User: The target is a bacterial PadR family transcriptional regulator: MPKGDFLGEFELFVLLALVHLGEDAYGVTIRQEIERRTDRAVAIGAVYATLARLQDKGLVRHAISEPQPIQGGRARKCFTLTPAGDRALAHTTGMLARMMHGWRPRTQPR
The starting design is a 69-residue minibinder: ESEDELFERMESAILTKDKESMVDVFAKLFGISKSLARRIVEKLIKKGKIDLAIIAKAKNIDPKTLLDV

Co-folded model of the target and the binder:
Amino acid sequence: MPKGDFLGEFELFVLLALVHLGEDAYGVTIRQEIERRTDRAVAIGAVYATLARLQDKGLVRHAISEPQPIQGGRARKCFTLTPAGDRALAHTTGMLARMMHGWRPRTQPR
Amino acid sequence: ESEDELFERMESAILTKDKESMVDVFAKLFGISKSLARRIVEKLIKKGKIDLAIIAKAKNIDPKTLLDV
């Protein structure tokens, strides 16, 4: 893994959003997907800043998409995981799973 | 107009090199005059720093600092 490959919590959320969205992953859909799944407000600016960091780390790459009527008709950058991004995601989620082993929440999440 | 829509408009304006749209959206996004927004946008373009990540980062600080790049 490249230097500085420790994923922060929000970086992890962005990478997982890319997995869920597939080819429809751009700033707004990423923000909405994280918000929908976590019930936390997500600033669009934080998503773009995080995508830039992930790209600098080689964990994501982008392509410019043609406007489509269903998606609001604008050119945009769509993001996908690189092989290094896939490995970083697997590494971090594996560590999280091991740390969570045996833990049970004492209250139900809403 | 939501912040999501403003960011989408800014991204499209950058990708299509539409300076007038960049200026209009920048002014709305930061709540500043179009004349100030034009100065900032033109500076960013001249320095090769017209980039949505830079603009997003500036949302957390005074956008006039971008004139000093």
How does it sit on the target?

Advisor: Mostly through helix 1. The binder's D4 forms a salt bridge with target R31, and E8 pairs with target R74 and R76. Binder F7 lies against target I44, G45 and Y48, E11 hydrogen-bonds to the backbone of target K77, and L15 rests among target I64, A75, R76 and K77. From helix 4, L52 meets target Y48 and A56 meets target G45. All structures and binding outcomes here are computed predictions, not measurements.

User: With that as the template, what does R9L in helix 1 do?

Advisor: Predicted affinity decreases. R9 only grazes target R74, and leucine has no lasting contact. The binder shifts, bringing its I54 against target Y48 while E3 leaves target I44 and D4 leaves target V28 and R31. Those losses probably outweigh the gain.

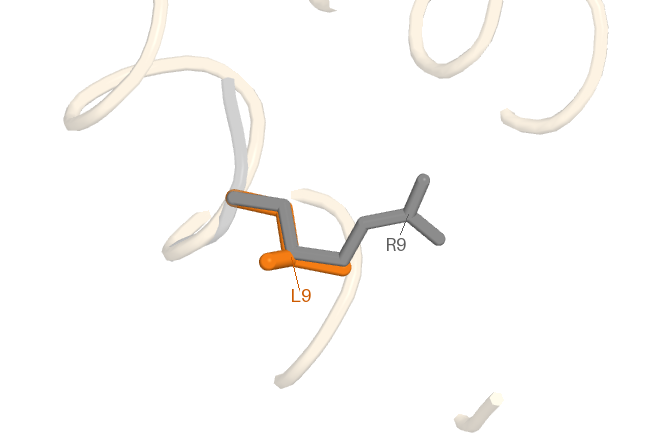
R9L, with the old binder laid onto the new pose; close-ups show the old side chain gray, the new one orange and any target residues blue. Throughout, dashed lines are the polar contacts of just the one model drawn; a bond that most other predictions lack is treated as absent in the text.

User: What about R9Q+E11Q+L15P, all in helix 1?

Advisor: Predicted affinity decreases sharply, and the mutant cannot be placed reliably. In the template, E11 lies against target Y48, R76 and K77, beside the patch covered by binder L15. Glutamine removes a charge suited to those basic neighbours, and proline tends to break helices, but the substitutions cannot be judged separately.

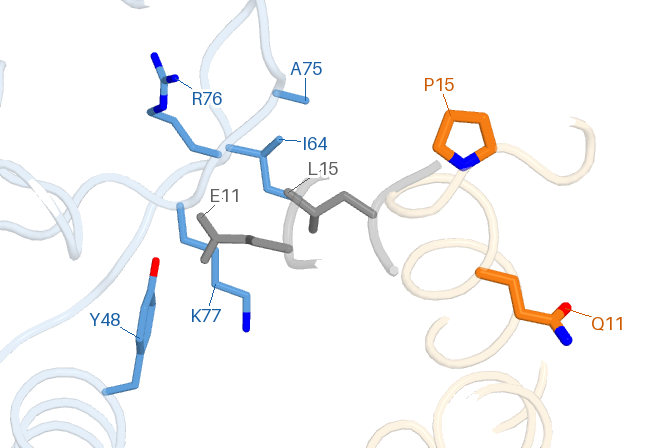
L15P and E11Q laid onto the template's pose, with target Y48, I64, A75, R76 and K77.

User: How does E8W+L52F+A56L fare?

Advisor: There is a large decrease in predicted affinity, with no dependable pose. Three interface side chains across helices 1 and 4 grow, and the acid that pairs with target R74 and R76 disappears. Crowding, lost charge or both could be responsible.

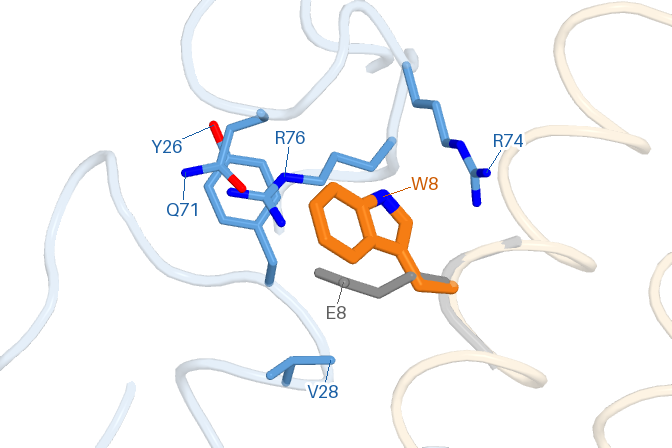
E8W with target Y26, V28, Q71, R74 and R76.

User: And E3Q+E11M in helix 1?

Advisor: Predicted affinity decreases steeply, leaving the binding mode uncertain. In the template, E3 touches target I44 and E11 bonds to the target's K77 backbone. Methionine cannot stand in for that polar side chain, and both substitutions remove negative charge near a basic site, though neither is isolated here.

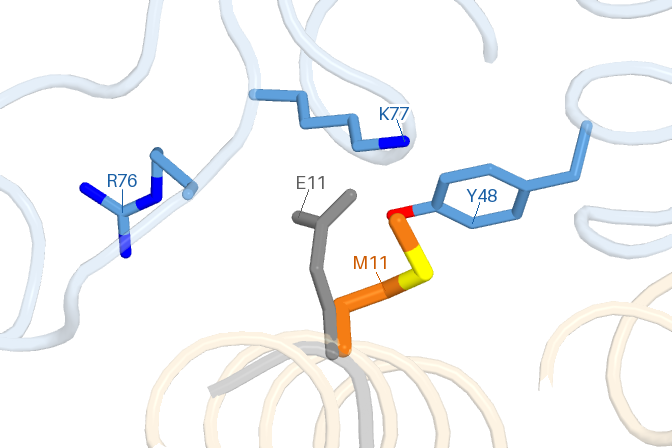
E11M laid onto the template's pose, with target Y48, R76 and K77.

User: What happens with E8F alone?

Advisor: It brings a large decrease in predicted affinity, and no trustworthy pose emerges. E8 lies against target V28 while bridging target R74 and R76. Phenylalanine offers a hydrophobic surface but cannot pair with arginines, which suggests that this position needs its charge, has little room for a ring, or both.

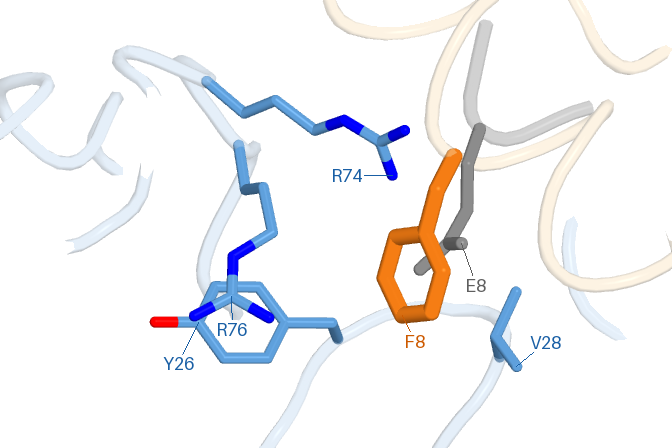
E8F with target Y26, V28, R74 and R76.

User: What does I45A+L52K do?

Advisor: Predicted affinity decreases greatly, and the binder's placement is unresolved. Its I45, in helix 3, has no stable target contact, so alanine might act through the fold. Lysine at 52 replaces a hydrophobic partner of target Y48 with a positive charge near target K77. Either could do the damage.

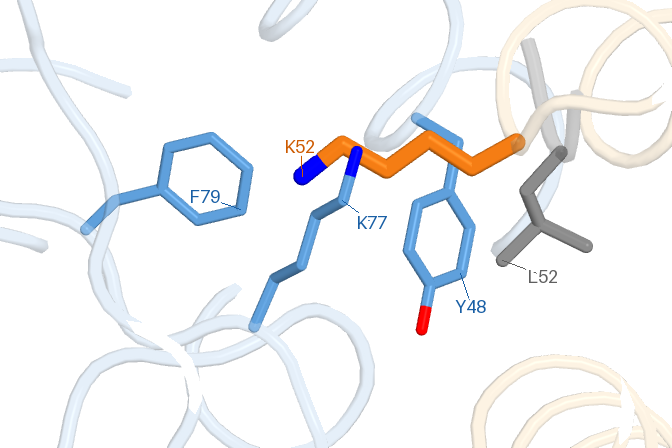
L52K laid onto the template's pose, with target Y48, K77 and F79.

User: How about L15F in helix 1?

Advisor: The decrease in predicted affinity is large, with no reliable pose to inspect. Leucine fits between target I64 and the stretch from A75 to K77. Phenylalanine is also hydrophobic, so the likely difficulty is fitting its larger, rigid ring.

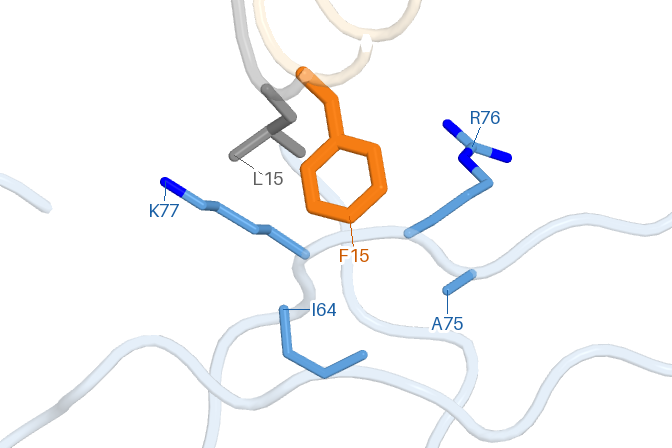
L15F with target I64, A75, R76 and K77.

User: And F7M, in the same helix?

Advisor: Predicted affinity decreases. Methionine keeps the contacts with target I44 and Y48 but loses G45. Glycine leaves an open patch on a helix, which a flat ring probably covers better than a thin, flexible chain.

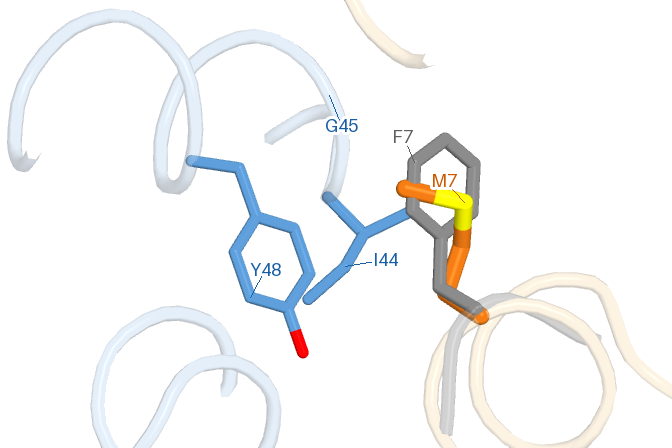
F7M with target I44, G45 and Y48.

User: What comes of V23I+L29I in helix 2?

Advisor: Predicted affinity increases, and this mutant becomes the template. Neither position holds a contact with the target before or after, so the contacts do not explain the gain. The binder's internal packing may change, through either substitution or both.

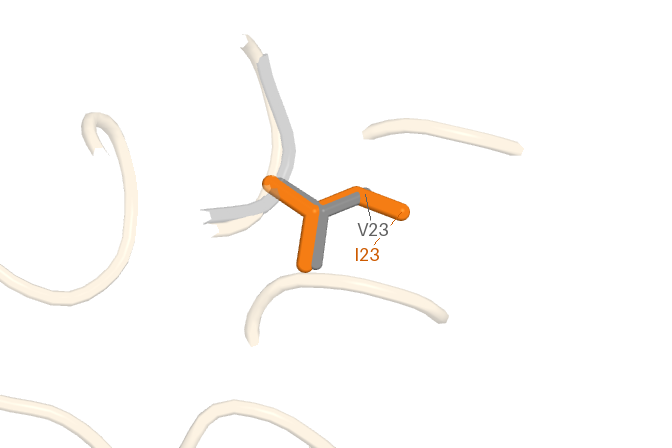
V23I, with no target residue near enough to draw.

User: What about L15F+K57Y on that template?

Advisor: Predicted affinity decreases sharply, and the mutant has no convincing placement. In this template, K57 of helix 4 touches target A49, while L15 still occupies its patch beside target I64. L15F alone does similar harm in the starting design, so it may suffice here; the tyrosine's effect is unknown.

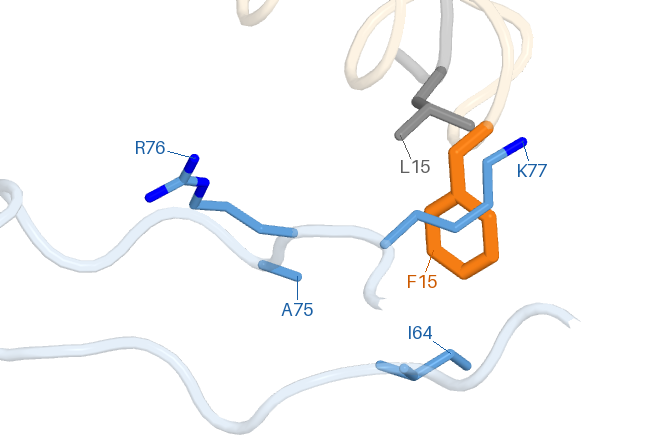
L15F beside target I64, A75, R76 and K77.

User: How does L52M in helix 4 do?

Advisor: It increases predicted affinity and is carried forward. Methionine lies against target Y48, as leucine does. Binder E11 gains a hydrogen bond to that tyrosine and S12 gains one to the backbone of target A75, while K57 leaves target A49. The flexible side chain may let helix 1 settle more favorably.

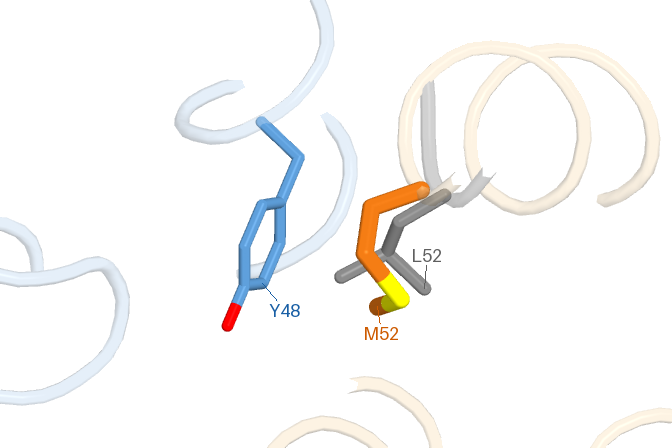
L52M with target Y48.

User: What does L15I do?

Advisor: Predicted affinity increases, so I15 joins the template. Isoleucine keeps target I64, A75 and R76 but gives up K77, so added contact is not the explanation. Set beside the phenylalanine result, this suggests that the patch prefers a compact aliphatic group and is sensitive to its shape.

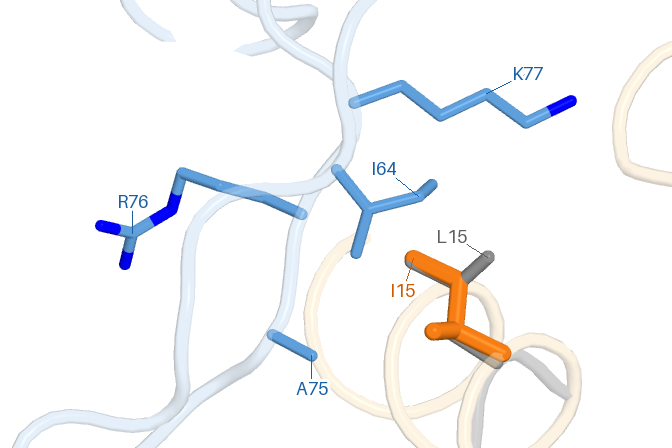
L15I with target I64, A75, R76 and K77.

User: And K57E in helix 4?

Advisor: This mutant's predicted affinity decreases. Neither lysine nor glutamate keeps a target contact here, and binder E8 even gains contact with target R74. The contacts leave the loss unexplained, but extra negative charge evidently does not help everywhere.

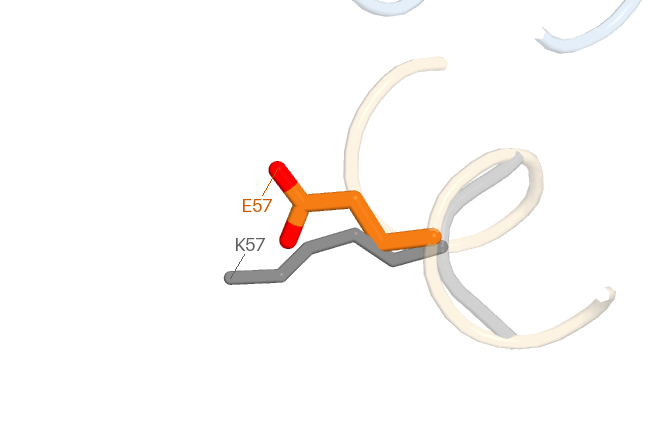
K57E, with no target residue within drawing range.

User: What is the effect of D4W, early in helix 1?

Advisor: A large decrease in predicted affinity. Tryptophan still touches target V28 and R31 and adds A43 and I44, but the salt bridge to R31 is gone. Binder F7 also loses target G45, and E11 loses both its packing and its hydrogen bond with target Y48. The bulky ring seems to gain local contact at the expense of charge pairing and the fit further along the helix.

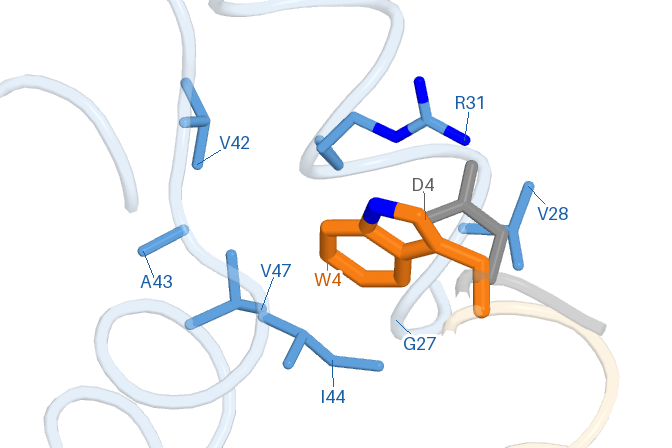
D4W with target residues including V28, R31, A43 and I44.

User: How about K64E in helix 5?

Advisor: Predicted affinity decreases. Neither side chain engages the target steadily, so the contacts offer no reason. The charge reversal might disturb interactions within the binder.

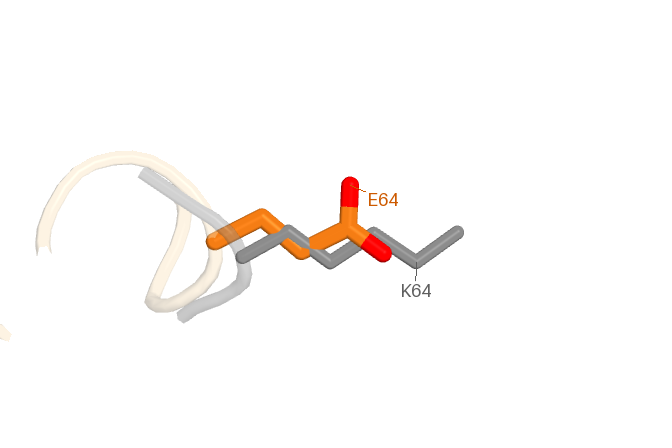
K64E, with no target residue close enough to show.

User: What happens with E5D+K34E+A53G?

Advisor: Predicted affinity increases, and all three enter the template. D5 in helix 1 now brushes target R74, position 34 in helix 3 stays off the interface, and G53 in helix 4 skims target A52 just as alanine does. Binder A56 gains contact with target Y48. An acid near the arginine could help, as could a closer approach of helix 4, but no single substitution can take the credit.

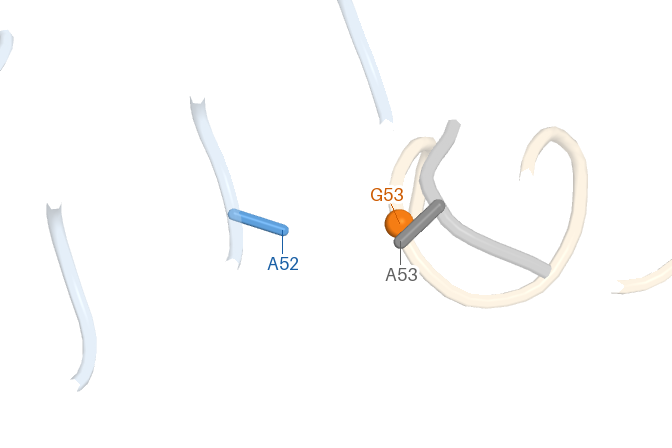
A53G with target A52.

User: And M52L+K59L in helix 4?

Advisor: Predicted affinity decreases greatly. Leucine at 52 still meets target Y48, and L59 makes a glancing contact with target G45 that lysine lacks, which hardly explains such a loss. Undoing the favorable L52M plausibly contributes, though K59L may too.

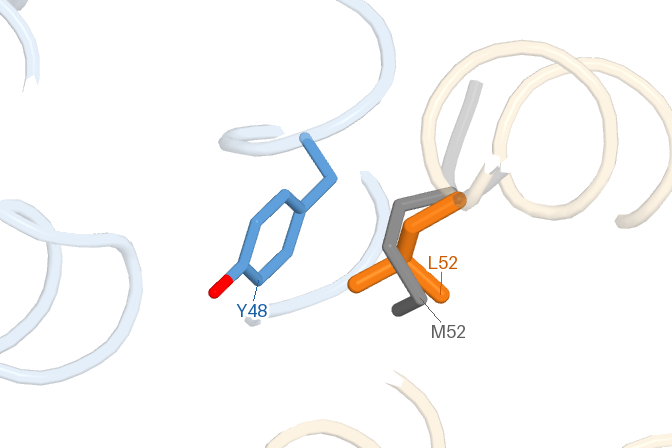
M52L with target Y48.

User: What does F26L in helix 2 do?

Advisor: Predicted affinity is essentially unchanged, and the template keeps F26. Neither residue has a persistent target contact, and the binder appears to tolerate the smaller hydrophobic side chain.

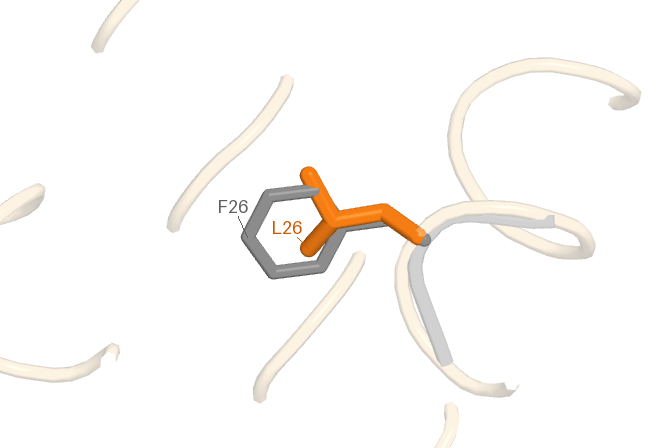
F26L, with no target residue near enough to draw.

User: Which design is best overall?

Advisor: The one carrying E5D+L15I+V23I+L29I+K34E+L52M+A53G: ESEDDLFERMESAIITKDKESMIDVFAKIFGISESLARRIVEKLIKKGKIDMGIIAKAKNIDPKTLLDV

Its predicted affinity is far above the starting design's, and its interface is modelled with confidence. The original salt bridges remain, E11 hydrogen-bonds to both target Y48 and the K77 backbone, R9 rests against target R74, and A56 reaches target G45, Y48 and A49.

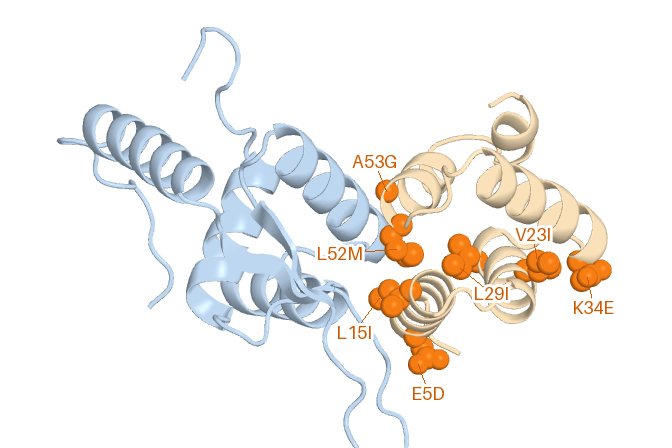
The final complex, with the target pale blue, the binder pale orange and side chains that differ from the start as orange spheres.

User: What does this target want from a binder?

Advisor: The predictions favor a helix with precisely placed acids: D4 for target R31, E8 for target R74 and R76, and E11 for target Y48 and the K77 backbone, although E11 is changed only alongside other residues. Among the binder's hydrophobic positions, they favor an aromatic ring at 7 over target G45, a compact isoleucine at 15 beside target I64, and a flexible methionine at 52 against target Y48. Small residues at binder positions 53 and 56 appear to suit the facing target helix, on evidence from combined substitutions only.

They argue against large aromatics at binder positions 4, 8 and 15, leucine at 9, and glutamate in place of the lysines at 57 and 64. The favored pattern keeps the charge pairs intact and refines the hydrophobic side chains through modest changes of shape.